# Replacements in a minibinder against a Veillonella XRE family regulator

The binder covered a largely helical surface of an XRE family transcriptional regulator from Veillonella, where aliphatic and aromatic side chains lay among charged ones.

Target sequence: MPLKPLDKIFEKDRNNPTLTESYLEEKAKLENALAVLKAREAAGLTQRDLAKKSGVPQSTIARIEKGANTSLSTMCKIAFALDKQVKISLV

Starting binder, with 64 residues and four helices: MDEYEEILRNLKTDAAYRREFRRRSRETFGDASPWLRRRRLERAARTSPEARSMLRLFREAQAQ

In silico complex, binder last:
């Protein structure tokens, strides 16, 4: 079983800044999606309820909760509607 | 033959090789789900031939 080629391509992956950047972006979008979902559910709101409260279209909220990209401005509107603040950490 | 073509051939014909590929993918990304590991490749594949090649391998390894 030729495992050296496998180790080589995964080493290339680990050392590729484009792939690392892509991974980190997708991870951040997923974490954001979960944060919105959890905060909305904890508030007892449907996506439609949150849309009405925040002024953000329901379809936009649905896409955010599925890992779509979003703006800080949109996140602040959602957070305000949920009586929350956006906290940003670069780790 | 480059490493990607050799690996792809083995992935298509050898279940143990598919398991080894999947194990290394998990080791590289810790607890990231297969969905997240695939999505980063899909994003990068728009501009990176290496990402396109890796995406082909990832899809083959997950197909069984």

All structures and outcomes described here were predicted by computation, and none was measured. Each trial was built on and compared with the best design so far, called the reference. Replacements always refer to the binder.

## Trial 1: T28H

Binder loop residue T28 rested against target R14. Predicted binding strength for T28H was far lower than for the reference. The variant could not be placed reliably on the target, perhaps because the larger ring fitted the loop poorly.

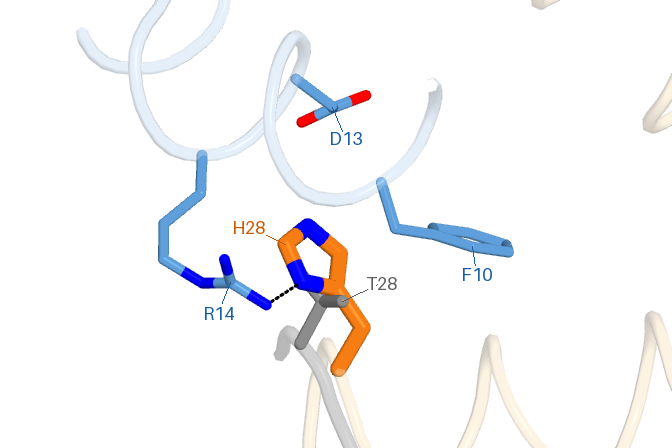
T28H beside target F10, D13 and R14, with the old side chain gray, the new one orange and target residues blue. The close-ups each come from a single predicted structure, whose polar contacts are dashed; the description keeps to bonds found in a majority of the models.

## Trial 2: D31G

Binder D31, in the same loop, made no lasting target contact. With D31G, the target was expected to find the binder a far looser partner. No dependable arrangement emerged, and the contacts did not explain the loss.

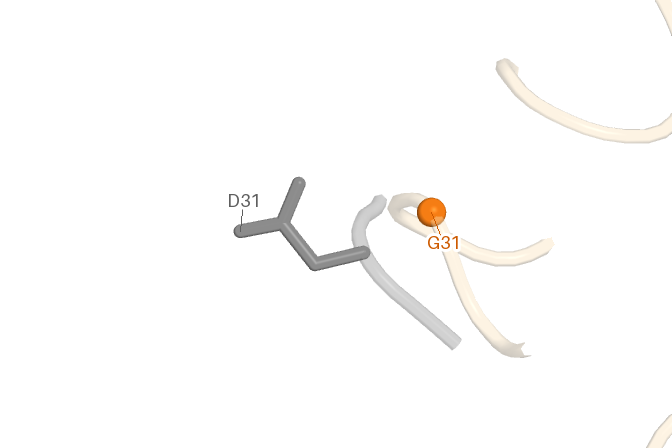
D31G, with no target residue near enough to be drawn.

## Trial 3: I7V, F29Y and R40F

Binder I7 touched target P5, L6 and I9, and binder F29 touched target D13 and Y23. Binder R40 formed a salt bridge with target D13, lay against S22 and Y23, and made a backbone hydrogen bond to S22. The variant lost much of its predicted affinity. Its placement was uncertain, and no single replacement could be blamed.

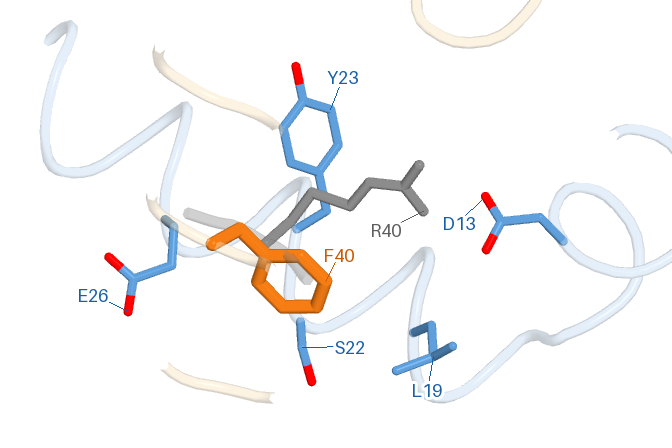
R40F with target D13, L19, S22, Y23 and E26.

## Trial 4: L41I

Binder L41, in helix 3, grazed target L19. Following L41I, the modelled complex was far less stable. Its geometry was unresolved, but a beta-branched side chain may have suited the helix less well.

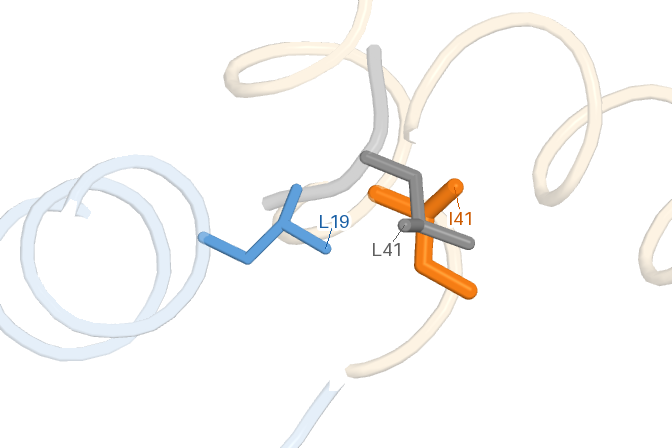
L41I near target L19, overlaid on the earlier design's pose.

## Trial 5: Y17I, R24I and A51W

In helix 2, binder Y17 contacted target M1, P2 and L6 and hydrogen-bonded to the P2 backbone, while binder R24 contacted target L3, L6 and F10 and paired with D7. Binder A51, in helix 4, brushed target L19. Set against the reference, the variant was a far weaker predicted binder. Its contacts could not be trusted, although isoleucine side chains could have supplied neither polar interaction.

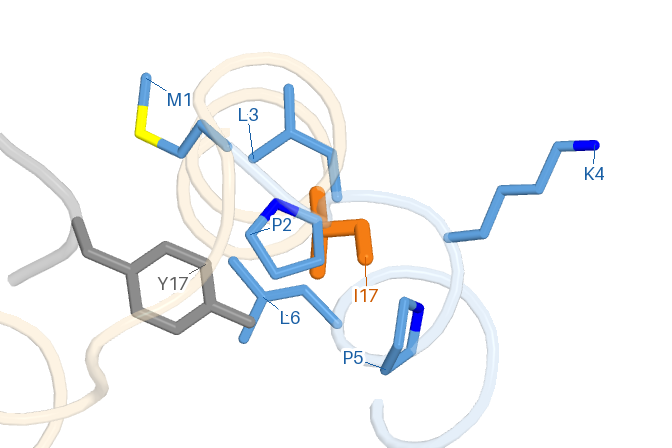
Y17I with target M1 through L6, overlaid on the earlier design's pose.

## Trial 6: F21W, R39K and A51W

Binder F21, in helix 2, sat on target L6 and F10. Binder R39, in helix 3, paired with target E26, and binder A51 skimmed target L19. This form was predicted to grip the target far less tightly. It found no clear binding position; either tryptophan might have caused crowding, but neither was tested alone.

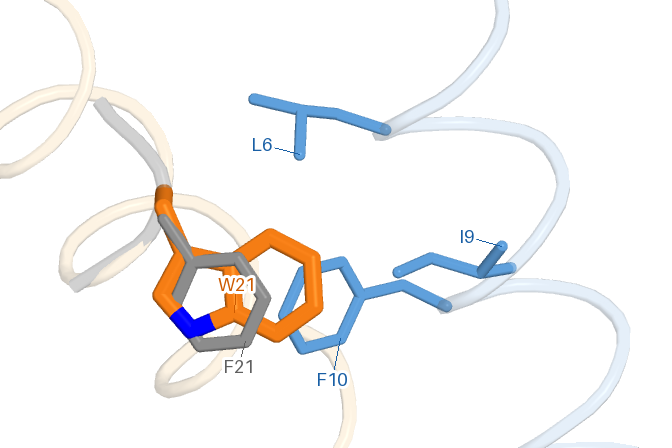
F21W with target L6, I9 and F10, overlaid on the earlier design's pose.

## Trial 7: I7L

Binder I7 projected from helix 1 onto target P5, L6 and I9. Computed binding strength for I7L fell far below that of the reference. No reliable complex resulted. Since leucine matches isoleucine in size, side-chain shape probably mattered.

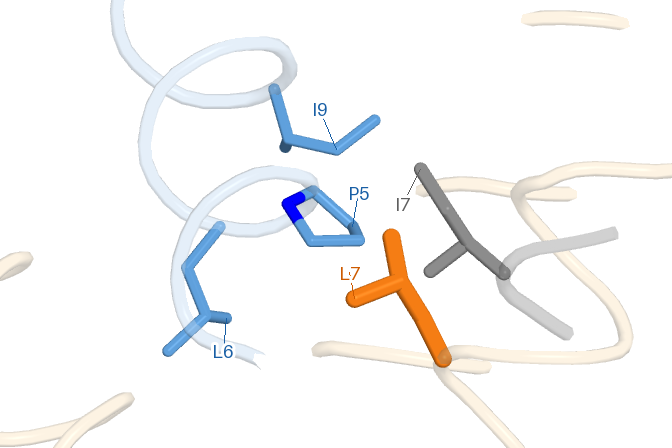
I7L with target P5, L6 and I9.

## Trial 8: N10Q, D31G and R40A

Binder N10, in helix 1, scarcely reached target P2, binder D31 had no regular partner, and binder R40 engaged target D13, S22 and Y23. The target was expected to find this variant a tighter partner, and it became the reference.

Binder Q10 now lay against target P2, while binder A40 kept touching target S22 and Y23 without arginine's polar bonds. Binder T28 moved from target R14 to F10, binder F29 gained target L19 and T20, and binder E20 and R24 eased off target L3. Better loop packing may have helped, but no replacement could be credited separately. D31G had fared badly alone, so its effect apparently depended on context.

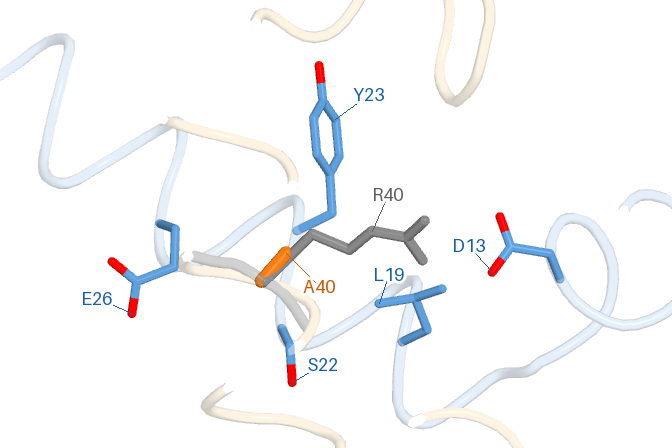
R40A with target D13, L19, S22, Y23 and E26.

## Trial 9: R37A, A44G and E50H

Binder R37 formed a salt bridge with target D13. Binder A44 touched target T18 and L19 and made a backbone hydrogen bond to S22, while binder E50 grazed target N16. The variant suffered a large loss of predicted affinity. Its position was indeterminate; removing the bridge and loosening helix 3 with glycine were both plausible causes.

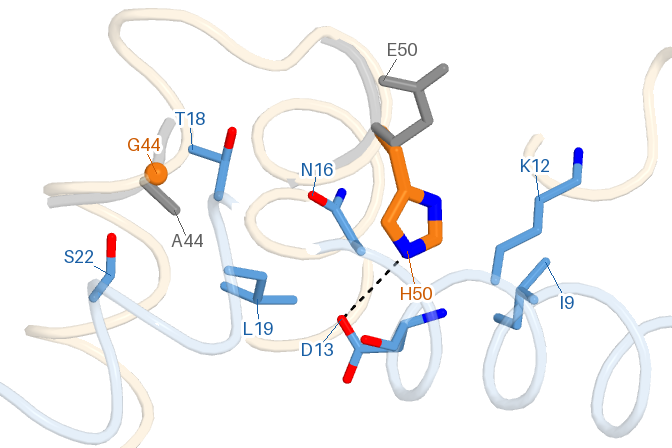
E50H and A44G with target residues including N16, T18, L19 and S22.

## Trial 10: A32I

Binder loop residue A32 lay against target Y23. Following A32I, the modelled complex was more stable, and the replacement was carried forward. Isoleucine met the same ring and probably covered more of it. The gain came although binder S25 drew back from target F10 and binder F29 lost a backbone hydrogen bond to target Y23.

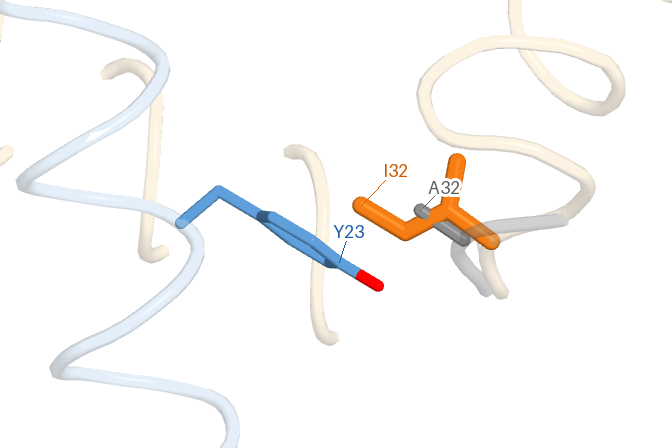
A32I with target Y23.

## Trial 11: F29T

Binder F29 spanned target L19, T20 and Y23. Against the reference, F29T was a weaker predicted binder. Threonine retained only target Y23, and although binder S25 regained target F10, the smaller side chain apparently could not replace the ring's broad coverage.

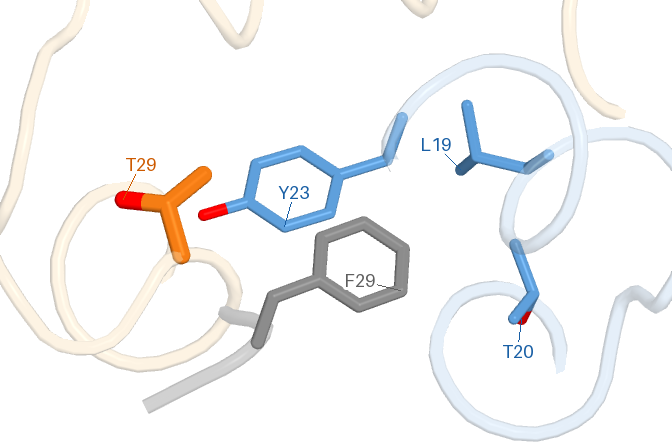
F29T with target L19, T20 and Y23.

## Trial 12: E20H, L36S and R43G

Binder E20 brushed target L3 and L6, and binder L36 rested on target Y23, E26 and K27. Binder R43 lay along target S22, E25 and E26, bridging to E25 near the like-charged K29. This form was predicted to grip far less tightly.

Binder H20 reached target L3, but binder S36 had no stable contact and binder G43 only skimmed target S22. Among other shifts, binder Y17 lost its hydrogen bond to target P2. Stripping side chains from helix 3 probably contributed to the loss.

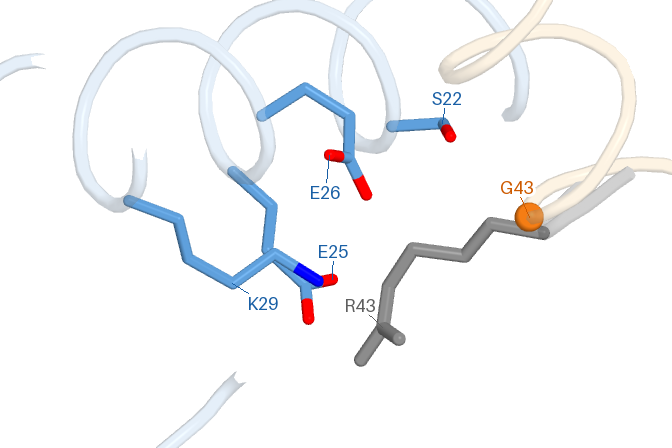
R43G with target S22, E25, E26 and K29.

## Trial 13: R37F

Binder R37, in helix 3, paired with target D13. Predicted binding strength for R37F was lower than for the reference. Phenylalanine only grazed target D13 and L19, suggesting that this site rewarded positive charge over hydrophobic bulk.

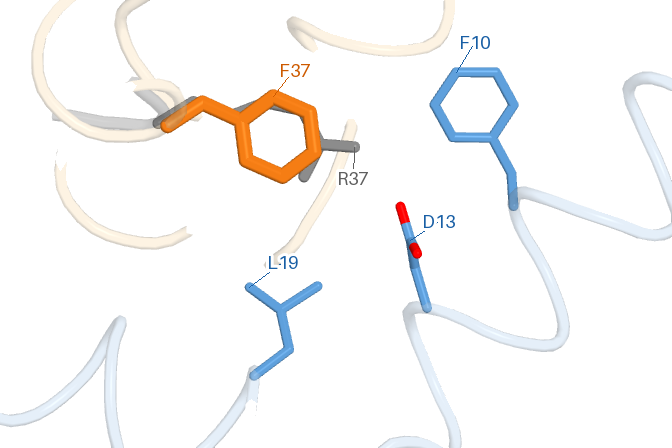
R37F with target F10, D13 and L19.

## Trial 14: I7A, F29M and R39M

Binder I7 covered target P5, L6 and I9, and binder F29 covered target L19, T20 and Y23. Binder R39 paired with target E26 and hydrogen-bonded to the target G67 backbone. The target was expected to find the variant a far looser partner.

Binder A7 scarcely reached target I9, binder M29 lost target T20 but gained a backbone hydrogen bond to Y23, and binder M39 touched target E26 without either polar bond. Binder E3 switched its salt bridge from target K8 to K12. Losses at several sites probably added up.

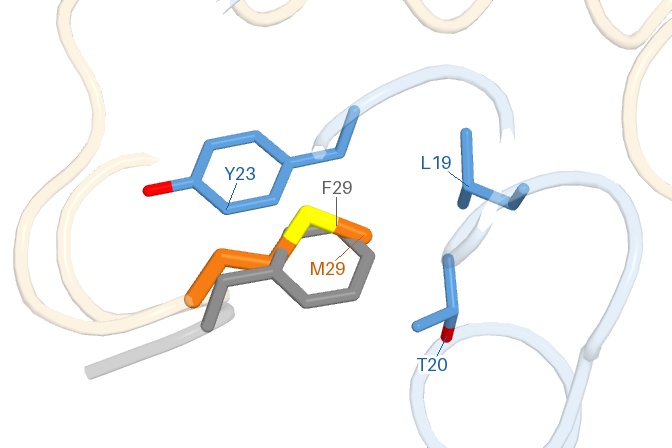
F29M with target L19, T20 and Y23.

## Trial 15: S25I

Binder S25, in helix 2, lightly touched target F10. The S25I variant lost predicted affinity. Isoleucine made fuller contact with that ring, so the contacts alone did not account for the result.

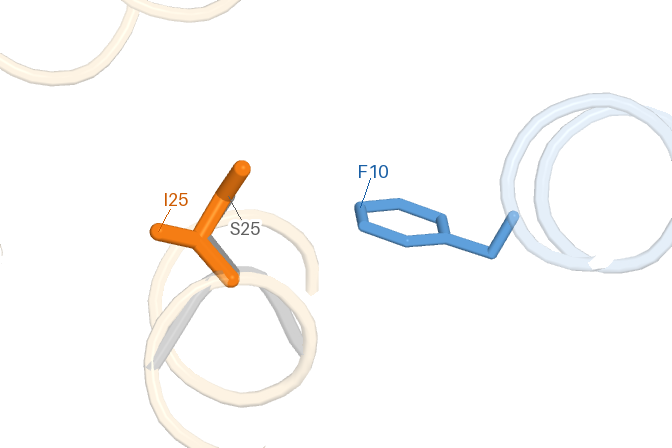
S25I with target F10.

## Trial 16: W35E

Binder W35, in helix 3, leaned on target L30. Following W35E, the modelled complex was more stable, and the variant became the reference. Glutamate made no persistent target contact, but binder L36 and R39 now reached target L30, and R39 added a hydrogen bond to the target K66 backbone. Removing the bulky ring may have let these neighbours settle closer.

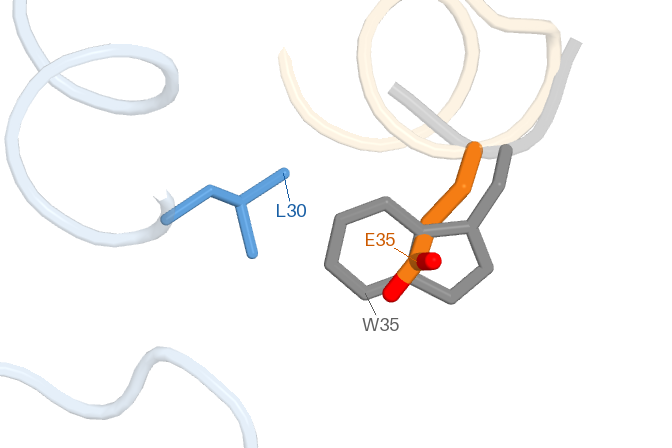
W35E with target L30.

## What this target wants from a binder

The best design carried N10Q, D31G, A32I, W35E and R40A. Its predicted binding was far stronger than that of the start, and its interface was modelled with confidence.

Final sequence: MDEYEEILRQLKTDAAYRREFRRRSRETFGGISPELRRRALERAARTSPEARSMLRLFREAQAQ

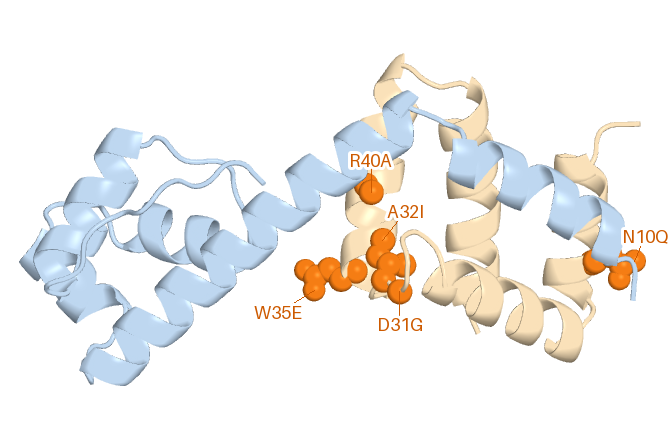
The final complex, with the target pale blue, the binder pale orange and side chains that differ from the start as orange spheres.

The predictions favored close hydrophobic packing in two regions. Binder I7, Y17 and F21 covered the target's N-terminal patch around L6, I9 and F10, with isoleucine preferred to leucine at position 7. Around target Y23, the favored binder had phenylalanine at 29, isoleucine at 32 and leucine at 36, supported by leucine at 41 against target L19. Binder arginines 24, 37, 39 and 43 complemented target D7, D13, E26 and E25 respectively, although only position 37 was tested alone. Binder Q10, G31 and A40 were favored only as a group.

The predictions disfavored shrinking binder F29 to threonine, exchanging R37 for phenylalanine, and adding bulk through S25I or T28H. They also preferred glutamate to tryptophan at binder position 35, so a side chain that touched the target was not always worth keeping.